Substitutions in a minibinder against a Kitasatospora protein-disulfide isomerase

The surface that the binder covers on this target, a protein-disulfide isomerase from Kitasatospora, is made of helices and the loops beside them, with charged side chains scattered among nonpolar ones. The binder is a 91-residue helical protein that meets it mainly with its third and fourth helices.

The target sequence, which may be one domain of the protein: MTEGSLPQLEFWCELQCPDCRTALDDVRALRERYGDALTISLRHFPLEKHKHAYAAAEAAEEAFAQGRGWPFVEAVLARVDELDKRGQQLLLEVAAQVGLDAEEVELALIDGRHTLVVDADQAEGKAIGVTGTPTYLVAGKRLDGGQSQQGLLERITELLEA

The starting binder: DSRRERERILRRIEEFFEEFLRLAREGKDKEARRALRELKEELGDRVSASRLVRRFREFLRERGLYGAPAREKEARKIMRKFMEYVDKAYQ

Predicted complex (target, then binder):
Amino acid sequence: MTEGSLPQLEFWCELQCPDCRTALDDVRALRERYGDALTISLRHFPLEKHKHAYAAAEAAEEAFAQGRGWPFVEAVLARVDELDKRGQQLLLEVAAQVGLDAEEVELALIDGRHTLVVDADQAEGKAIGVTGTPTYLVAGKRLDGGQSQQGLLERITELLEA
Amino acid sequence: DSRRERERILRRIEEFFEEFLRLAREGKDKEARRALRELKEELGDRVSASRLVRRFREFLRERGLYGAPAREKEARKIMRKFMEYVDKAYQ
Repeated sequence: MTEGSLPQLEFWCELQCPDCRTALDDVRALRERYGDALTISLRHFPLEKHKHAYAAAEAAEEAFAQGRGWPFVEAVLARVDELDKRGQQLLLEVAAQVGLDAEEVELALIDGRHTLVVDADQAEGKAIGVTGTPTYLVAGKRLDGGQSQQGLLERITELLEA
Repeated sequence: DSRRERERILRRIEEFFEEFLRLAREGKDKEARRALRELKEELGDRVSASRLVRRFREFLRERGLYGAPAREKEARKIMRKFMEYVDKAYQ
């Protein structure tokens, strides 16, 4: 496998979604298999019914801006059961846990500097038919994460290597 | 009719935003928190936590509280309180 020869994988994700926590196993397996040859992009699809999903998406964008996006996303999802009750407190605690400037994360939530990115992702996700999370987009194909877990990784690798 | 009802809700929210801003500027934090809790009790699920926060941020921008360094600091402090009280009201 060579750098730049694979289509990128879009991981449509919501950080208050327990199924997205489970999906991280597949994301990690893909990273182990393809290394730097595969670009995996996080795309935000926060659901209105989840009280803290939008703020978590904004915090994740700040984490990416500070260069520790994936550690932050993984740490929030590992503690997703706490997020409903703890909200912003959890996001800032996780930010500190993974070595972010948590004060700057709080400021990002306050001033809304990442709102346009999150809104643009959500609008694009809706336009391409994303209705829930997790959802994968690879080689023009949308794969719902609610599909068979054993077959999903195989389907993704088939599309990446076609 | 449902358009008229939505307009009444939006006016109620804007009246609340003006009240919250005034109370926060006066340092009446307990009253500001109570006013937000009462709005949540009144509106229930008709407005989500994230939507309320985003609307209040826009309300502050429309009143010119962003765009100047001194006003931006004040607006950030008020936003921090608003977000904290929303989190507590939506627990």

Every complex described here is a model, and every outcome is a prediction drawn from it rather than a measurement. Each trial alters the working design, the best one so far, and is compared with it. Substitutions are always in the binder.

What does Arg57Gln do? Arg57, in the binder's third helix, hydrogen-bonds to the backbone of target Leu109 and Ile110 and lies against target Asp111 and Gly112.

Result: The predicted effect is negative, and the starting design stays. The variant cannot be placed reliably on the target. Glutamine can donate hydrogen bonds, but it is shorter and uncharged, so it probably replaces arginine poorly against those backbone oxygens.

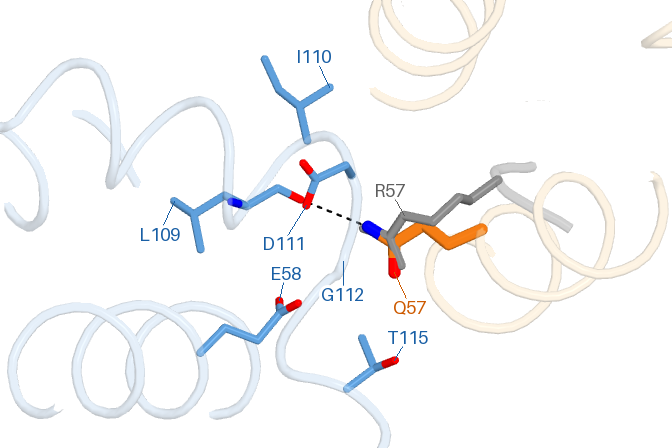
Arg57Gln near target Leu109, Ile110, Asp111 and Gly112, with the old side chain in gray, the new one in orange and the target's residues in blue. Only one of the repeated predictions is pictured each time, with dashes for its possible hydrogen bonds; the discussion ignores those that don't recur across predictions.

What happens with Arg76Tyr + Met83Glu + Asp87His, all in the fourth helix? Arg76 rests on target Leu107 and Ile110 and forms a salt bridge with target Asp111. Met83 covers target Leu109 and Ile110, while Asp87 only grazes target His52 and Gln88.

Result: The predicted effect is strongly negative, and the set is dropped. No dependable binding arrangement emerges. Putting a carboxylate against nonpolar side chains at position 83 is a plausible cost, but the substitutions cannot be judged separately.

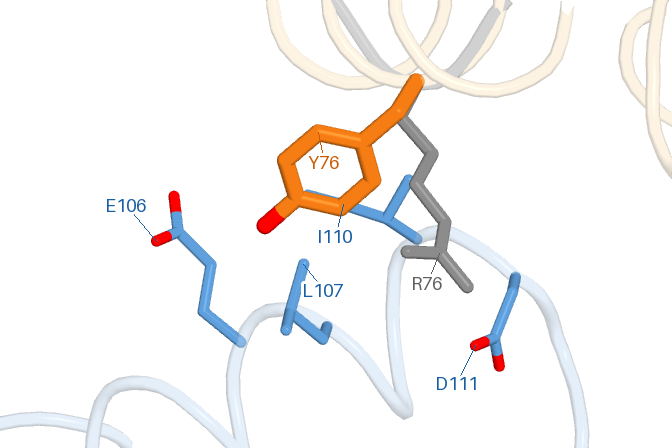
Arg76Tyr, laid onto the earlier design's pose, with target Glu106, Leu107, Ile110 and Asp111.

How does Arg54Thr + Arg57Ile + Gln91Ser fare? The binder's Arg54 lies against target Tyr54, Arg57 bonds to the target backbone at Leu109 and Ile110, and the terminal Gln91 brushes target Lys51 and Lys85.

Result: The predicted effect is negative, so nothing is kept. The binder's position becomes uncertain. An isoleucine side chain cannot hydrogen-bond, which fits the earlier loss at position 57, though the other substitutions may contribute.

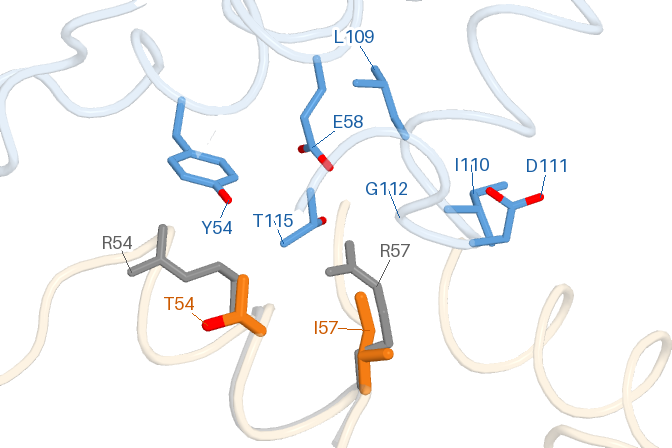
Arg57Ile and Arg54Thr, laid onto the earlier design's pose, with target Tyr54 and the stretch from Leu109 to Gly112.

What follows from Arg51Glu? This reverses the charge of a third-helix residue that forms a salt bridge with target Glu48.

Result: The predicted effect is neutral, and Arg51 stays. Glu51 finds no lasting partner, and the bridge from binder Arg76 to target Asp111 also disappears. Both pairings seem dispensable here, as salt bridges exposed to water often are.

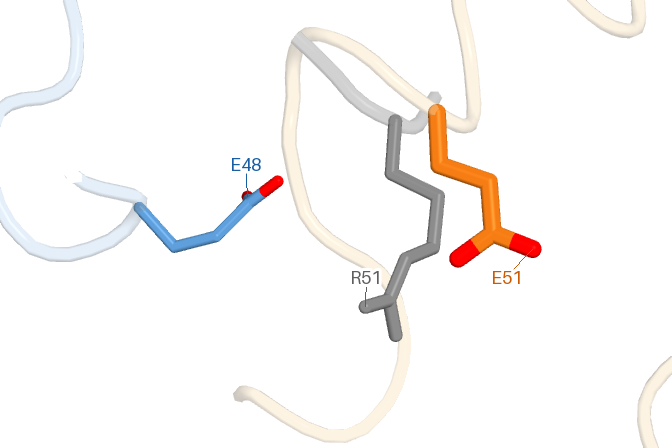
Arg51Glu with target Glu48.

What about Glu41Lys? This charge reversal falls in the second helix, at a residue with no persistent contact with the target.

Result: The predicted effect is strongly positive, and the variant becomes the working design. Lys41 does not engage the target either, but the binder's loop residue Tyr66 now hydrogen-bonds to the backbone of target Ile110 and leans on target Asp111. The benefit appears indirect, perhaps through the binder's own conformation or a better charge match to an acidic target. The contacts do not establish the cause.

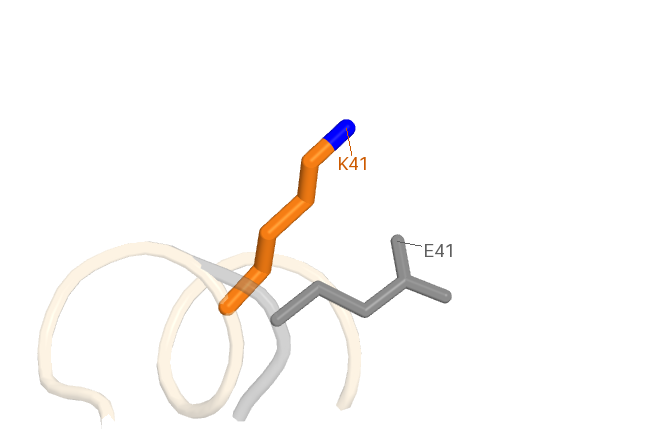
Glu41Lys, with no target residue close enough to be drawn.

Where does Glu72Asn + Met79Leu + Gln91Met lead? Glu72, in a binder loop, sits near the like charge of target Asp111. Met79, in the fourth helix, presses on target Ile110, and Gln91 skims target Lys51 and Lys85.

Result: A large negative effect is predicted, and the working design is unchanged. The model yields no trustworthy complex. Removing a repulsion at position 72 ought to help, so suspicion falls partly on branched leucine fitting less well than flexible methionine, but this trial cannot isolate it.

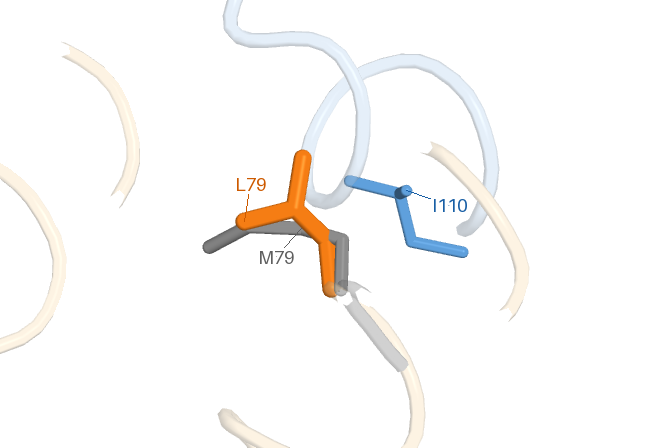
Met79Leu with target Ile110.

What does Asp87Glu bring? It lengthens by one carbon a fourth-helix side chain that just reaches target His52.

Result: The predicted effect is negative, and Asp87 is retained. Glu87 settles against target His52 and hydrogen-bonds to the backbone of target Gln88, while binder Ser48 stops resting on target Glu48. The contacts do not readily explain the decline, a reminder that local gains need not improve the whole complex.

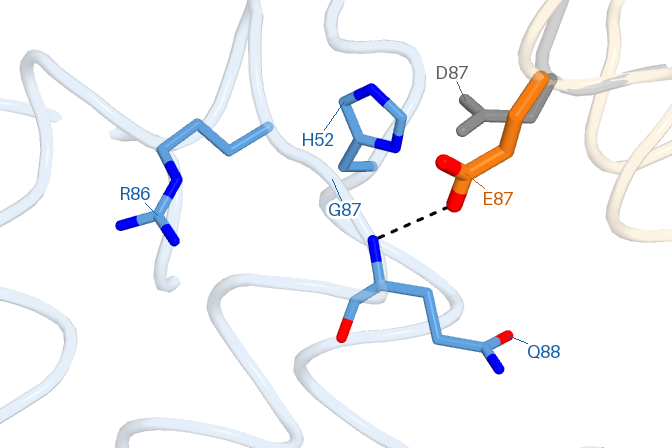
Asp87Glu with target His52, Arg86, Gly87 and Gln88.

And Met79Tyr? Here the methionine lying on target Ile110 gives way to an aromatic ring with a hydroxyl.

Result: The predicted effect is sharply negative, so Met79 remains. The variant has no well-defined placement. Together with the leucine-containing variant, this suggests a snug site that suits a slender, flexible side chain better than a branched or bulky one.

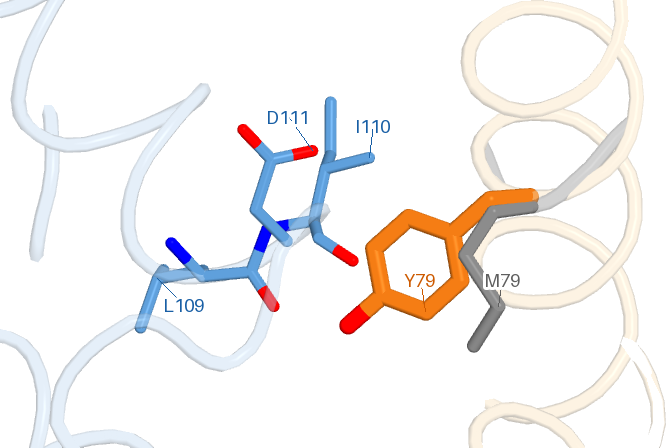
Met79Tyr, laid onto the earlier design's pose, with target Leu109, Ile110 and Asp111.

What comes of Ala49Leu? Ala49, at the start of the third helix, makes only glancing contact with target Lys51.

Result: The predicted effect is positive, and Leu49 joins the working design. It lightly touches target Lys51 and His52. Elsewhere, binder Asp87 gains a hydrogen bond to the backbone of target Gln88, and binder Tyr66 stops leaning on target Asp111. Leucine may fill space at this edge and adjust how the binder sits, although its own contacts are too light to prove that.

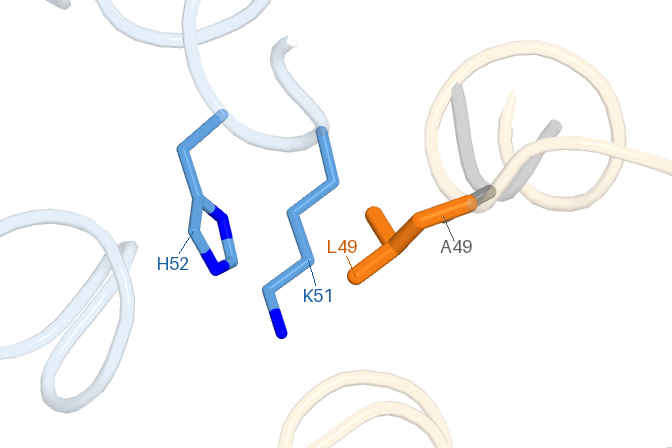
Ala49Leu with target Lys51 and His52.

How does Leu36Met play out? It exchanges one nonpolar residue for another in the second helix, where Leu36 has no regular target partner.

Result: The prediction is essentially unchanged, and Leu36 stays. Met36 also remains clear of the target, so the binder probably just accommodates a similar side chain.

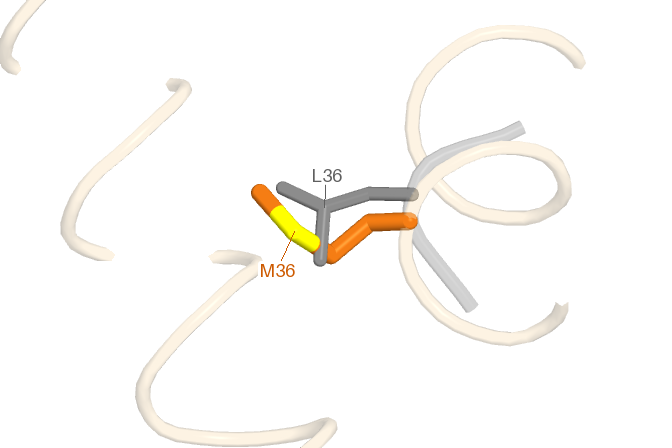
Leu36Met, with no target residue near enough to show.

What happens with Ser50Tyr + Arg80Tyr + Asp87Met? Ser50, in the third helix, sits against target Tyr54. Arg80, in the fourth, lies along target Glu106 and Ile110 and pairs its charge with that glutamate. Asp87 bonds to the backbone of target Gln88.

Result: The predicted effect is heavily negative, and all three are discarded. The binder no longer docks convincingly. Crowding at position 50 and the loss of polar partners at 80 and 87 are all possible causes.

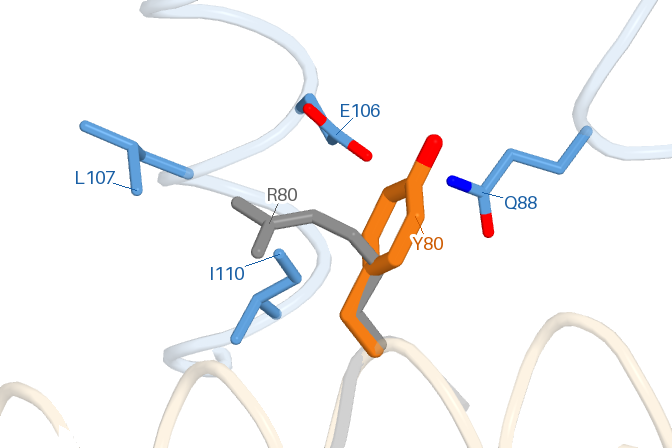
Arg80Tyr, laid onto the earlier design's pose, with target Gln88, Glu106, Leu107 and Ile110.

What does Glu42Gln do? It removes a negative charge from the second helix, next to binder Lys41, at a position with no sustained target contact.

Result: The predicted effect is negligible, and Glu42 is left in place. Gln42 does not engage the target either. Simply making the binder less negative therefore seems insufficient, which hints that the gain at position 41 is more specific.

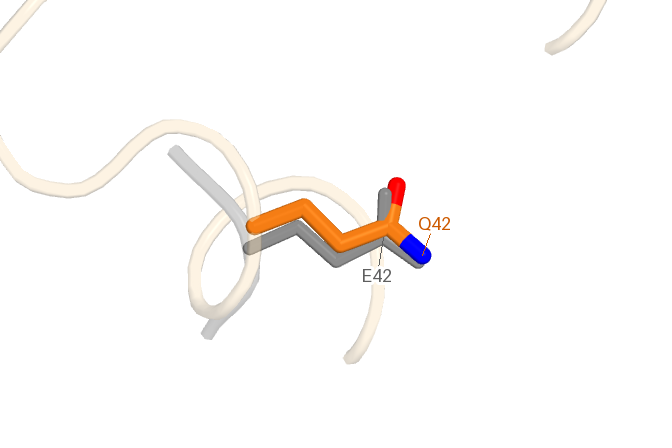
Glu42Gln, with no target residue within drawing range.

What about Tyr66Lys? Tyr66, in the loop between the third and fourth helices, hydrogen-bonds to the backbone of target Ile110.

Result: The predicted effect is strongly negative, and the lysine is rejected. Lys66 only grazes target Asp111. Binder Arg57 gains a salt bridge to target Glu58 but stops resting on Asp111, binder Arg76 loses its bridge to that aspartate, and binder Glu72 is no longer close to it. The loop region seems to rearrange, perhaps because another positive charge is unwelcome among the binder's arginines.

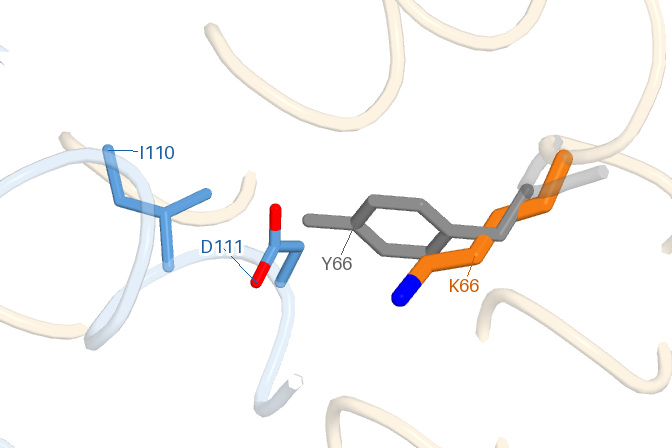
Tyr66Lys with target Ile110 and Asp111.

How does Arg57Leu fare? It places a nonpolar side chain where arginine bonds to the backbone of target Leu109 and Ile110 and lies over target Asp111 and Gly112.

Result: The predicted effect is negative and large, so Arg57 stays. No reliable complex is found. Glutamine, isoleucine and leucine all lack arginine's reach and charged hydrogen-bonding tip, which are probably what this site requires.

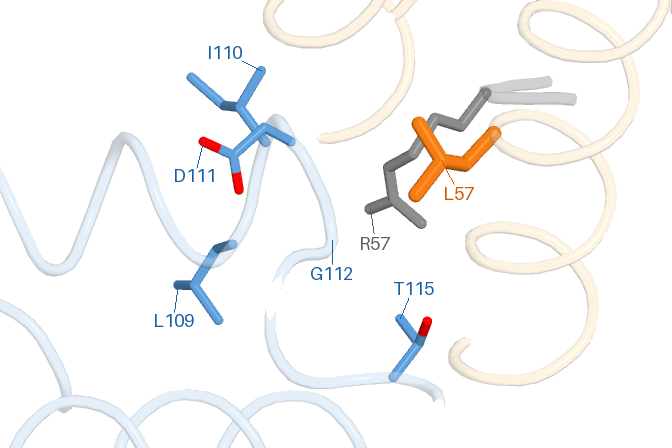
Arg57Leu with target Leu109, Ile110, Asp111, Gly112 and Thr115.

What follows from Tyr90Glu? Tyr90, at the end of the fourth helix, hydrogen-bonds through its backbone to target Lys51.

Result: A strongly negative effect is predicted, and Tyr90 is kept. Glu90 lies against target Lys51, but the hydrogen bond is gone. Binder Ser50 also leaves target Tyr54, and binder Arg54 loses a salt bridge with target Asp119. The ring may help hold the binder's shape here, so even a residue that bonds through its backbone can depend on its side chain.

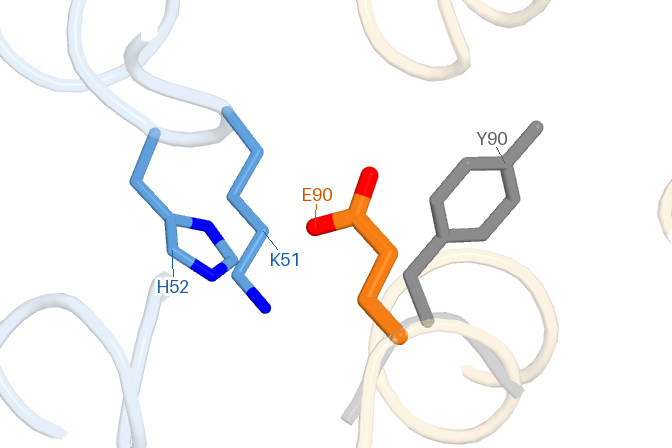
Tyr90Glu with target Lys51 and His52.

Where does Tyr66Leu + Gly67Ser + Asp87Glu lead? Tyr66 bonds to the backbone of target Ile110, its loop neighbor Gly67 has no settled target contact, and Asp87 bonds to the backbone of target Gln88.

Result: The predicted effect is positive, and all three enter the working design. Leu66 brushes target Ile110 and Asp111, and Ser67 brushes the same aspartate. Glu87 keeps the bond to Gln88 and rests on target His52. Binder Leu49 now lies against target Lys51, binder Ala68 against Asp111, and binder Arg57 pairs with target Glu58. Binder Arg76 lets go of Ile110 and Asp111, and binder Glu72 no longer crowds the aspartate's charge.

A better-seated loop is a plausible reason, but no single substitution can take the credit, especially as Asp87Glu alone was unfavorable in an earlier design. Since Tyr66's hydrogen bond and Arg76's bridge are lost here too, their loss alone is unlikely to explain the Tyr66Lys outcome.

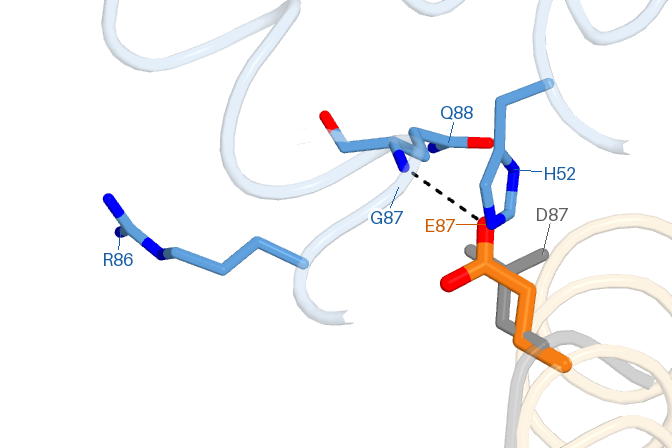
Asp87Glu with target His52, Arg86, Gly87 and Gln88.

What does Ser48Gly do? Ser48, in the loop just before the third helix, hydrogen-bonds to target Glu48.

Result: The predicted effect is neutral, and Ser48 remains. Gly48 has only slight contact with the glutamate, while binder Met83 regains contact with target Leu109. As with Arg51Glu, a bond to target Glu48 appears to matter little.

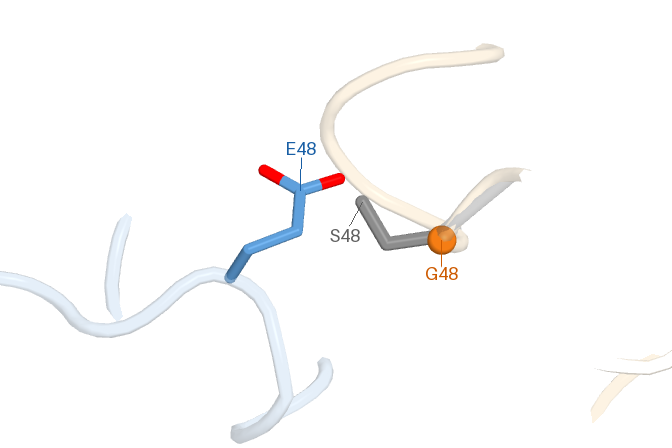
Ser48Gly with target Glu48.

The best design overall carries Glu41Lys + Ala49Leu + Tyr66Leu + Gly67Ser + Asp87Glu. It is predicted to be far better than the start, and its interface is modeled with confidence.

Its sequence: DSRRERERILRRIEEFFEEFLRLAREGKDKEARRALRELKKELGDRVSLSRLVRRFREFLRERGLLSAPAREKEARKIMRKFMEYVEKAYQ

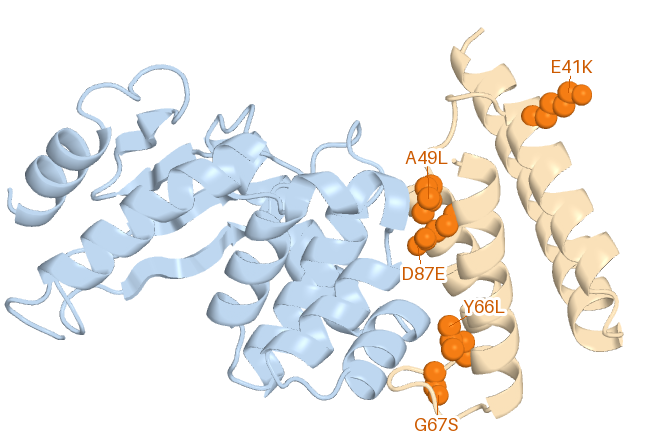
The final complex, with the target in pale blue, the binder in pale orange and the side chains that differ from the start as orange spheres.

The predictions favor a binder built around the target's stretch from Leu109 to Gly112. Binder position 57 wants arginine, which bonds to that backbone and, in the final model, also to target Glu58 and Thr115. Binder Arg61 adds a bond to the backbone of target Asp111. Target Ile110 is best covered by flexible methionine at position 79, flanked by Met83 and by Arg80, which also pairs with target Glu106. Those last two, like Arg76 on target Leu107, were changed only in combinations, so their individual importance is less certain.

Around target Asp111, the models favor an uncharged stretch of loop, with Leu66 and Ser67 taken together and the small Ala68 and Ala70 against the aspartate. Near target Lys51 and His52 they favor Leu49 and Tyr90, with Glu87 supported only alongside the loop substitutions. Lys41 is favored away from the interface, while bonds to target Glu48 look optional. The predictions argue against shorter, uncharged residues at 57, a bulky ring at 79, lysine at 66 and glutamate at 90.